# Substitutions in a minibinder against a lipoate–protein ligase

The starting design is a helical minibinder of 82 residues, modelled against the strands and adjoining loops of a lipoate–protein ligase from Candidatus Methanomethylicaceae. None of the designs has been made or assayed, and all structures and binding effects are computed.

Target sequence, possibly a single domain of the enzyme: MERECVRKLKDGKMAKVRLIIEDGVIKDVKITGDFFAHPEDGIEIIEKELIGKELYSARQAIESASGGIALVGLHVEDLIAMVQECLDGSMG

Starting binder sequence: SEAETVAIAEREFERAVAAGLLVYEELYEAYLRGVAEELGLPSPDDPDRQIYLGEILSRVIYRLSPELAERIKANIEAARAQ

In silico complex, binder last:
Amino acid sequence: MERECVRKLKDGKMAKVRLIIEDGVIKDVKITGDFFAHPEDGIEIIEKELIGKELYSARQAIESASGGIALVGLHVEDLIAMVQECLDGSMG
Amino acid sequence: SEAETVAIAEREFERAVAAGLLVYEELYEAYLRGVAEELGLPSPDDPDRQIYLGEILSRVIYRLSPELAERIKANIEAARAQ
Repeated sequence: MERECVRKLKDGKMAKVRLIIEDGVIKDVKITGDFFAHPEDGIEIIEKELIGKELYSARQAIESASGGIALVGLHVEDLIAMVQECLDGSMG
Repeated sequence: SEAETVAIAEREFERAVAAGLLVYEELYEAYLRGVAEELGLPSPDDPDRQIYLGEILSRVIYRLSPELAERIKANIEAARAQ
């Protein structure tokens, strides 16, 4: 099942999370938007950590993966909320 | 267009490097102003928005100066330590 969450950030900036979810478990993740991440593949590191997670483990996964990643324009709390919204909506 | 947006990002990046301005938010503001003046900003209310200005700028930064990308990281980490 595919879920998508779009969030309007500050100053005309946007972020989008797209999840593939099966039985409440994340099978694929795509995070896009108006932000800067370092290292260059930092968002992909977060995406990979989310694979296999579910509603109650997504926060810790994101917090853990983001420890080595610098983000500008997207706060970790916003990303957590977006992923949880996608997962919570999938519970129907 | 994306190509025109890339050109503006490259211009503003080169100006920032030449001026010694290595603060991402200042670079982004100059870039955003150039896009607004020359092309018009993409609507923030459009959920099907196809151009993300920050993604384009990030791609330009990494392509033209991995060193600046590392400086941006260092500045963020310094701010967090406060």

On binder helix 2, Y24 rests against target F36 and V72, while E25 and Y28 meet target K13. In the following loop, P44 touches target G12 and D45 pairs with target K8. Helix 3 runs from R49 and Y52, both against target M14 and D34, to Y62, which hydrogen-bonds to the target backbone at A37 and E40. Helix 4 covers target F36, H38, A70 and V72.

Each candidate is compared with the parent sequence, the best design up to that point.

## 1. Y52L/I76M

Binder Y52 lies against target M14, G33 and D34, and binder I76 against target A70 and V72. The candidate is expected to be a weaker binder and is set aside. Its placement is uncertain, but leucine may cover the flat surface around target G33 less well than an aromatic ring.

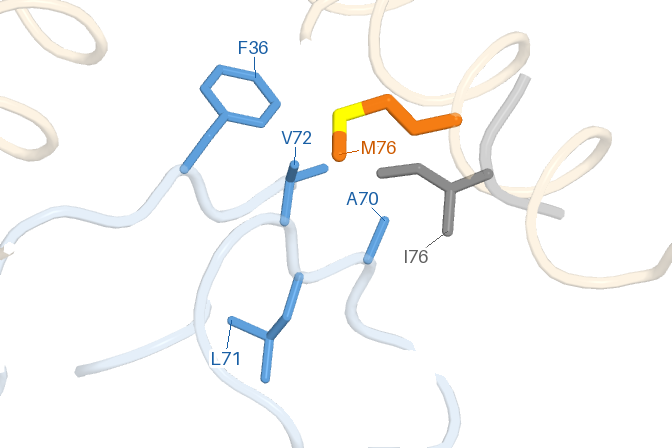
I76M overlaid on the parent pose near target F36, A70 and V72, with the old side chain gray, the new one orange and target residues blue. Throughout, dashed lines are the polar contacts of just the one model drawn; a bond that most other predictions lack is treated as absent in the text.

## 2. S58H

Binder S58, on helix 3, only grazes target F35 and F36. With histidine, the modelled interaction gets stronger, and this becomes the parent sequence. H58 contacts target D34 and F36 and hydrogen-bonds to the F35 backbone, so the larger polar ring probably fills space that serine leaves open. Helix 2 also gains contacts: Y24 bonds to the backbone of target D34, Y28 leans on that same residue, and E25 reaches target V72.

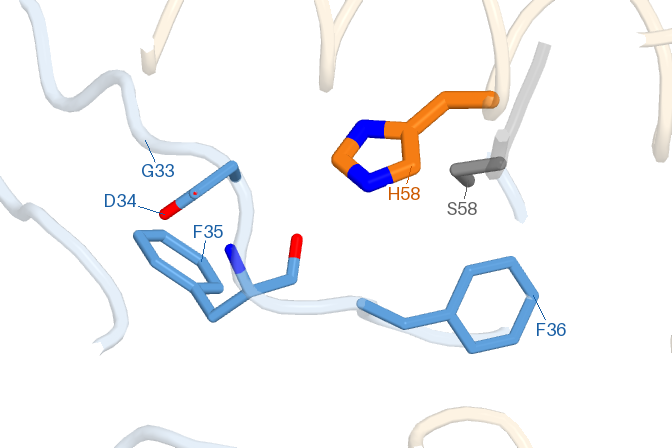
S58H beside target G33, D34, F35 and F36.

## 3. Y28F/I51W/Y62R/I76M

Binder Y28 hydrogen-bonds to target D34, and I51 nests among target M14, K16, T32 and G33. Binder Y62 engages the target's F36–E40 stretch, and I76 its A70 and V72. The result is a large predicted loss, with no reliable pose. Removing the Y28 hydroxyl or crowding position 51 with tryptophan could each contribute.

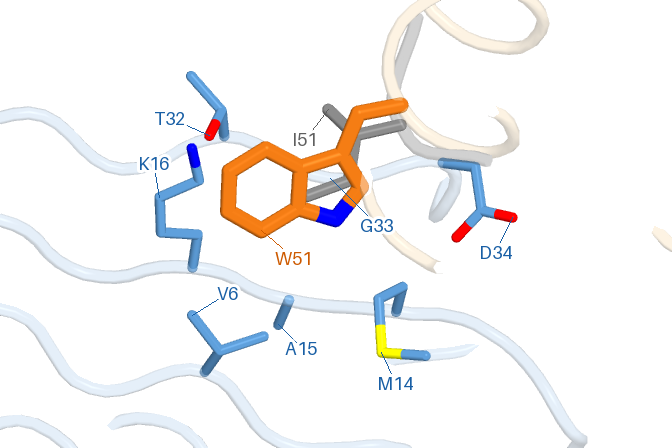
I51W overlaid on the parent pose, among target M14, K16, T32 and G33.

## 4. Y62H/I76V

Binder Y62 touches target F36 and hydrogen-bonds to H38 and the backbone of A37 and E40; binder I76 covers target A70 and V72. The pair comes out ahead in the prediction and is carried forward. H62 keeps the A37 bond and sits against target F36, H38 and E40, while V76 retains target V72. Binder H58 gives up packing with target D34 and gains E40 and a bond to the A37 backbone. Smaller side chains may let helix 3 settle more favorably, though neither substitution is isolated.

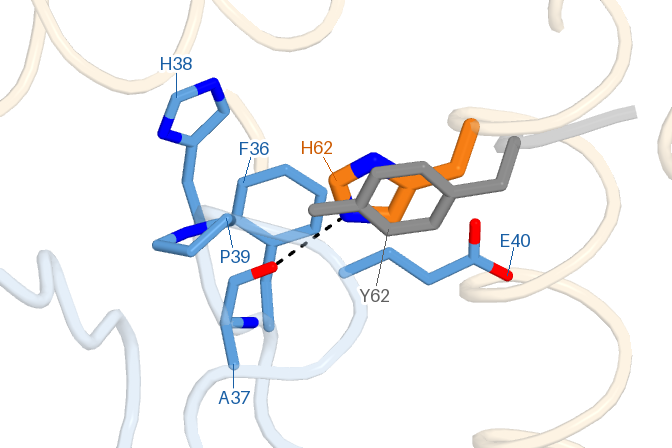
Y62H with target F36, A37, H38 and E40.

## 5. Y28F/E55P/A69P

Binder Y28 contacts target K13 and D34, E55 rests on target T32, and A69 skims target F36 and H38. These substitutions are predicted to weaken binding greatly, and no dependable placement emerges. Proline lacks the backbone NH that helices use for hydrogen bonding, so helices 3 and 4 may be disturbed; phenylalanine also cannot keep the bond to target D34.

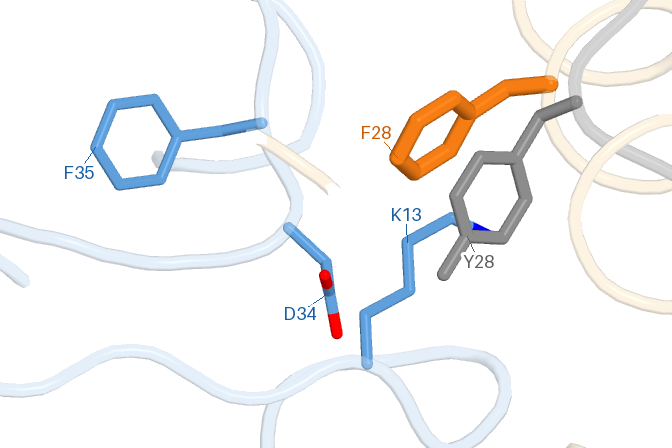
Y28F near target K13, D34 and F35.

## 6. R59I/I61L/A69E

Binder I61 presses on target F36, whereas R59 only brushes target E40, and A69 target F36 and H38. The candidate falls far behind in the prediction. Its contacts cannot be assigned with confidence. Plausible causes include an altered fit around target F36 and a more negative binder surface near target E40.

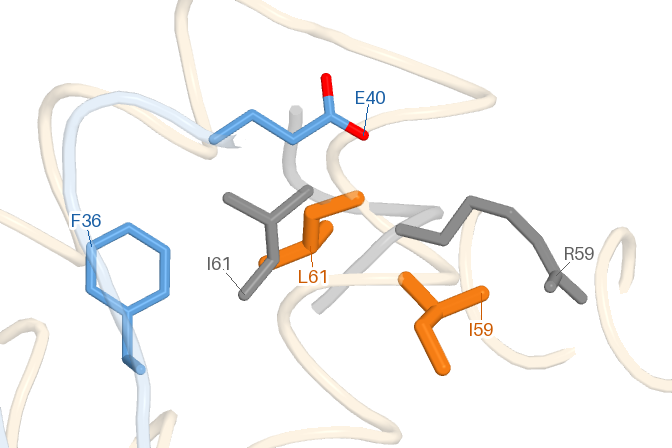
I61L and R59I overlaid on the parent pose, with target F36 and E40.

## 7. E55M/A79E

Binder E55 lies on target T32, and binder A79 has no lasting contact with the target. There is a predicted gain, so both substitutions enter the parent sequence. M55 still touches T32, and E79 stays clear of the target. An uncharged, flexible chain may suit the threonine methyl group better, but the unchanged contacts leave the cause open.

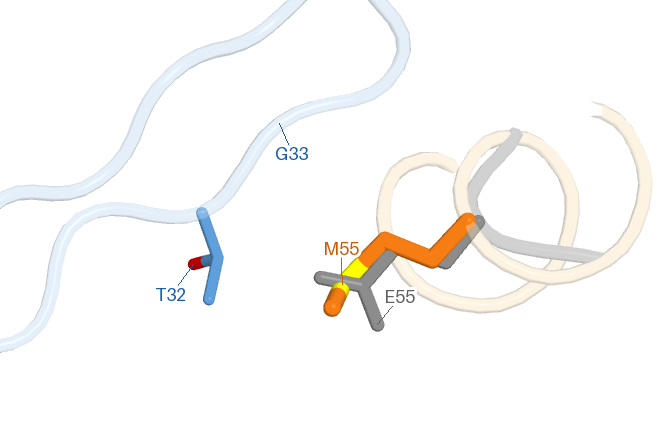
E55M next to target T32 and G33.

## 8. E25D/A36L

Binder E25 forms a salt bridge with target K13 while lying near the like-charged target D11; binder A36 makes no persistent contact. The modelled interaction gets much weaker, and the pair is not kept. D25 has the same charged neighbors, and binder E70 loses its packing against target H38. These small differences do not readily explain so large an effect.

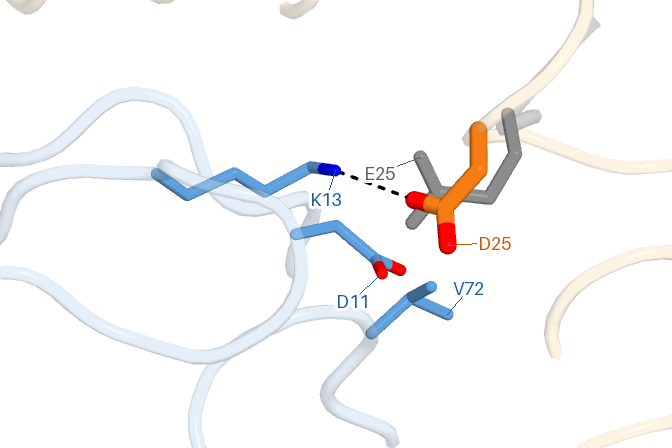
E25D with target D11, K13 and V72.

## 9. V23D/L27V/R49F/V60L

None of these binder residues consistently touches the target in the parent sequence, including R49, which does in the starting design. The candidate is expected to be a stronger binder and becomes the new parent. The replacements also stay off the target, while binder P47 and Q50 lose contact with target V6 and M14, respectively. The contacts do not account for the gain, which may arise within the binder's own fold.

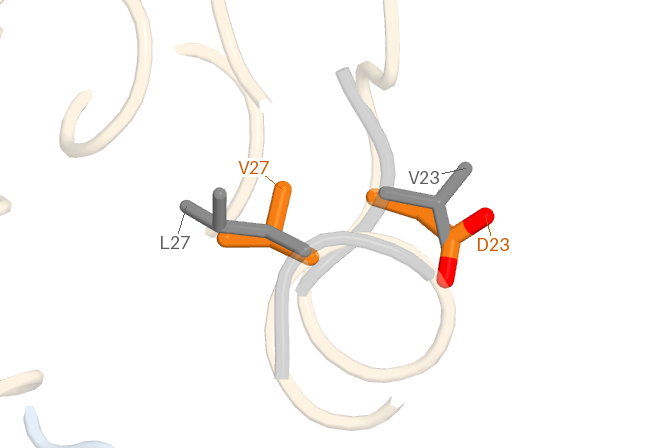
V23D and L27V, with no target residue near enough to be drawn.

## 10. E25D

Binder E25 still pairs with target K13, close to target D11. Shortening it leaves predicted binding about the same, and the parent keeps glutamate. Aspartate preserves both the attraction and the nearby like charge, which suggests that either acid can serve here.

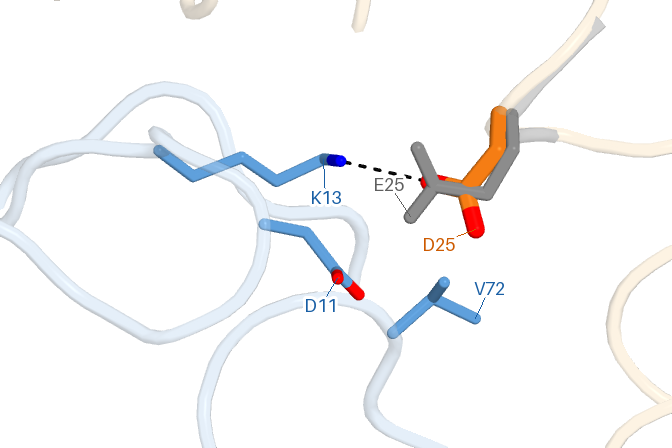
E25D beside target D11, K13 and V72.

## 11. Y24F/P44V/M55Q/H58Q

Binder Y24 contacts target K13, F35, F36 and V72 and bonds to the D34 backbone. Binder P44 now has no regular partner, M55 touches target T32, and H58 meets target F36, A37 and E40. The candidate comes out roughly level in the prediction and is not adopted. F24 keeps the ring contacts without the hydrogen bond, Q55 stays on T32, and Q58 loses E40 but retains F36 and the A37 backbone bond. Preserving most of the packing probably explains the tolerance.

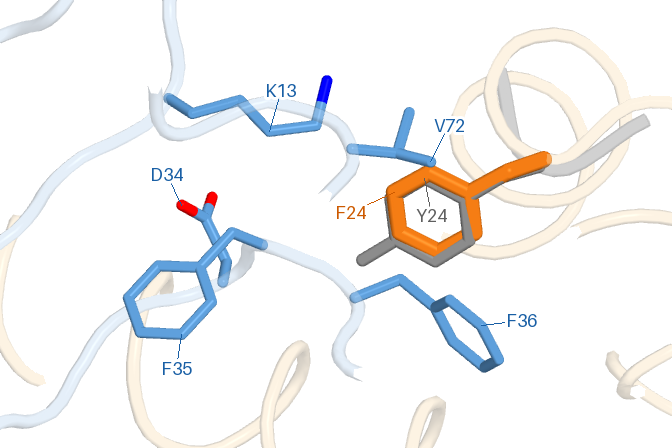
Y24F among target K13, D34, F35, F36 and V72.

## 12. Y28F/Q50D

Binder Y28 and Q50 both hydrogen-bond to target D34, and Q50 also bonds to the backbone of target G12. A much weaker binder is expected, and its pose is unresolved. The likely reason is that D34 loses these hydrogen-bond donors and faces a new negative charge, although the share of each substitution is unknown.

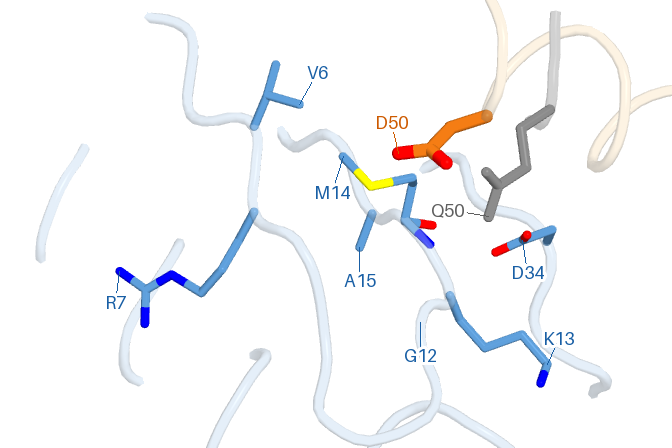
Q50D overlaid on the parent pose, near target G12, K13, M14 and D34.

## 13. H58T/H62R/I72A/K73Q

Binder H58 and H62 bond to the backbone of target A37 and, with binder I72, surround target F36. Binder K73 lies along target H38 and A70. The predicted loss is large, and the complex cannot be modelled reliably. The shorter threonine and alanine may leave F36 poorly covered.

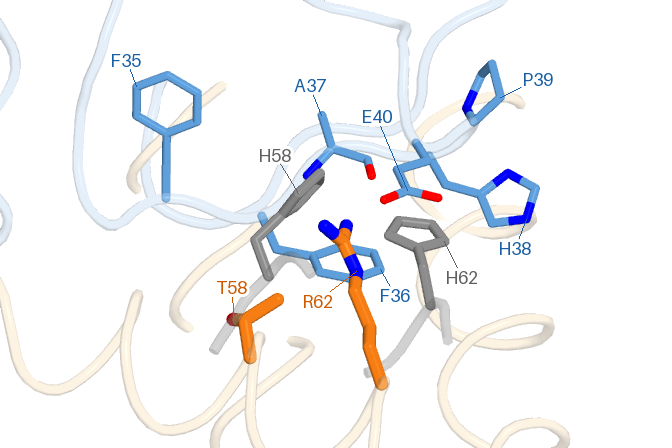
H62R and H58T overlaid on the parent pose, along target F35 to E40.

## 14. Q50R/M55E/H58T/H62N

On binder helix 3, Q50 bonds to target G12 and D34, M55 touches target T32, and the histidines engage target F36, A37 and E40. The candidate comes out far behind in the prediction, without a trustworthy pose. Threonine and asparagine may not reproduce the reach and packing of the rings, while arginine may fit position 50 poorly despite a charge that complements D34.

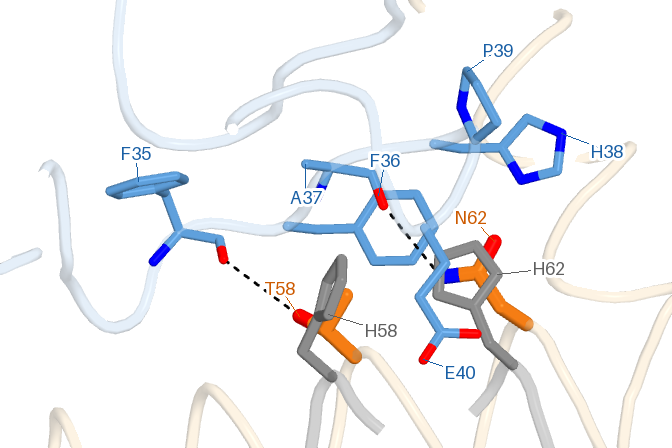
H62N and H58T with target F36, A37, H38 and E40.

## 15. E25D/A36L/L64Y

Binder E25 pairs with target K13, while binder A36 and L64 have no stable target contacts. The combination is predicted to strengthen binding and is carried forward. D25 keeps the salt bridge, L36 and Y64 remain off the interface, and binder Q50 regains target M14. The contrast with candidate 8 may reflect L64Y, the substitutions inherited from candidate 9, or both; the contacts do not settle it.

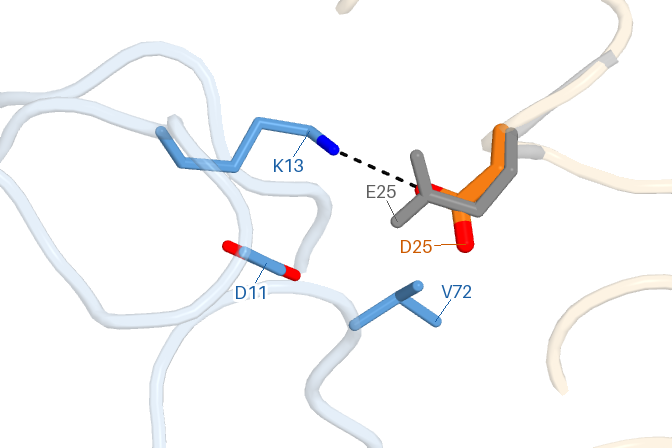
E25D near target D11, K13 and V72.

## 16. Y28F/A69L/I72K/V76S

Binder Y28 bonds to target D34. On helix 4, A69 lightly touches target F36 and H38, I72 rests on F36, and V76 on target A70. Modelled binding weakens sharply, and no placement is convincing. Besides the missing Y28 hydroxyl, lysine and serine bring charge and polarity to a nonpolar patch, which is probably costly.

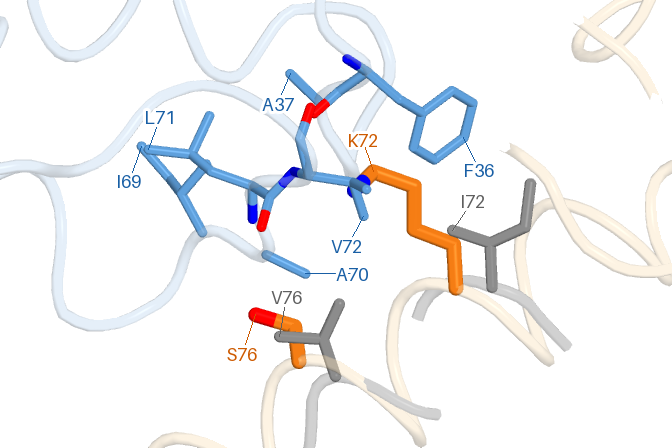
I72K and V76S overlaid on the parent pose, by target F36, A70 and V72.

## 17. H62R/R63K/V76A

Binder H62 spans target F36 to E40, R63 forms a salt bridge with target E40, and V76 touches target A70. The prediction is a large loss, so the parent sequence stands. R62 keeps F36, E40 and the A37 backbone bond but loses H38 and P39. K63 makes no salt bridge, and A76 scarcely reaches target V72. Binder H58 also shifts its backbone bond from target A37 to F35, suggesting a looser hold on the H38–E40 segment.

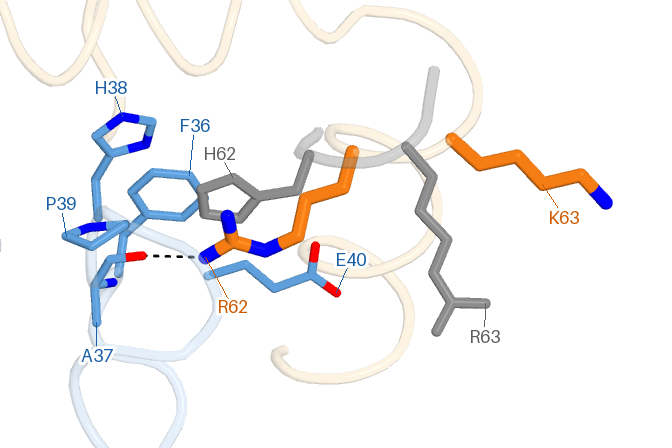
H62R and R63K with target F36, H38, P39 and E40.

## 18. Y24S/Y28F/Q50Y/H62N

Binder Y24, Y28 and Q50 all hydrogen-bond to target D34, with Y24 also covering target K13, F35, F36 and V72. Binder H62 lies along target F36 to E40. This candidate is expected to bind far more weakly, and its position on the target is unclear. Losing the Y24 ring while disturbing the bonds around D34 is a plausible cause.

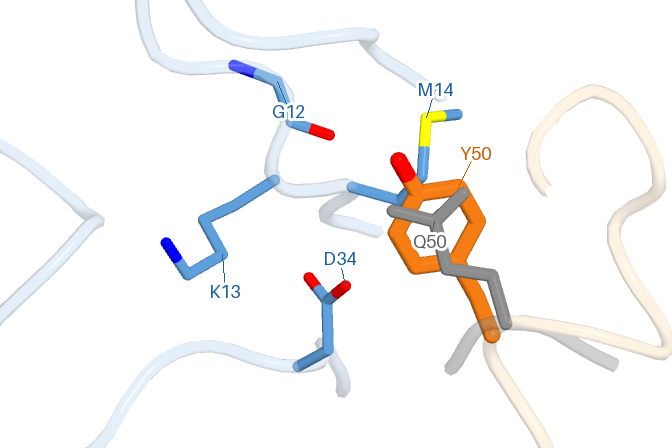
Q50Y overlaid on the parent pose, near target G12, K13, M14 and D34.

## The final design

Candidate 15 is the best design overall. It has a confidently modelled interface and is predicted to bind far more strongly than the start. It carries V23D/E25D/L27V/A36L/R49F/E55M/S58H/V60L/Y62H/L64Y/I76V/A79E.

Final sequence: SEAETVAIAEREFERAVAAGLLDYDEVYEAYLRGVLEELGLPSPDDPDFQIYLGMILHRLIHRYSPELAERIKANVEAERAQ

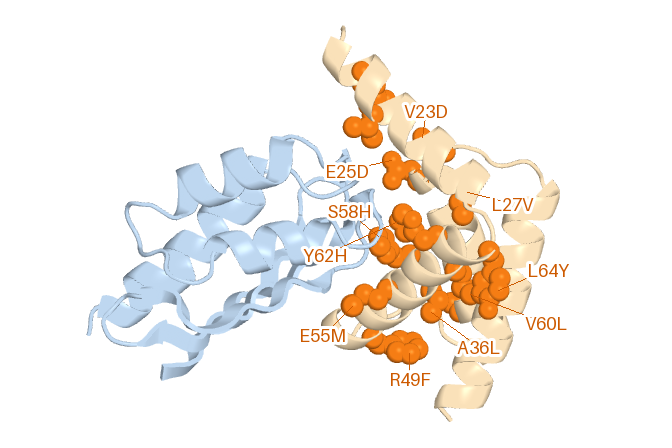
The final complex, with the target pale blue, the binder pale orange and side chains that differ from the start as orange spheres.

## What this target wants from a binder

The predictions favor enclosing target F36 with an aromatic ring at binder position 24, isoleucines at 61 and 72, and histidines at 58 and 62 that also hydrogen-bond to the target backbone. S58H is the only substitution to give a predicted gain on its own, and F24 and Q58 appear tolerated in combination. A nonpolar residue such as valine at binder position 76 suits the target's A70–V72 patch, while binder I51 and M55 cover target T32.

Around this core, the models favor neutral hydrogen-bond donors, binder Y28 and Q50, facing target D34. They also support either acid at binder position 25 opposite target K13, and arginine at 63 opposite target E40.

Every candidate with Y28F, H58T, or arginine or asparagine at position 62 shows a large predicted loss. Prolines within the helices, an acid at position 50, and alanine or polar residues at 72 and 76 also look best avoided, although all these warnings come from combined substitutions. Positions outside the interface appear to matter as well, and their predicted effects can depend on the rest of the sequence.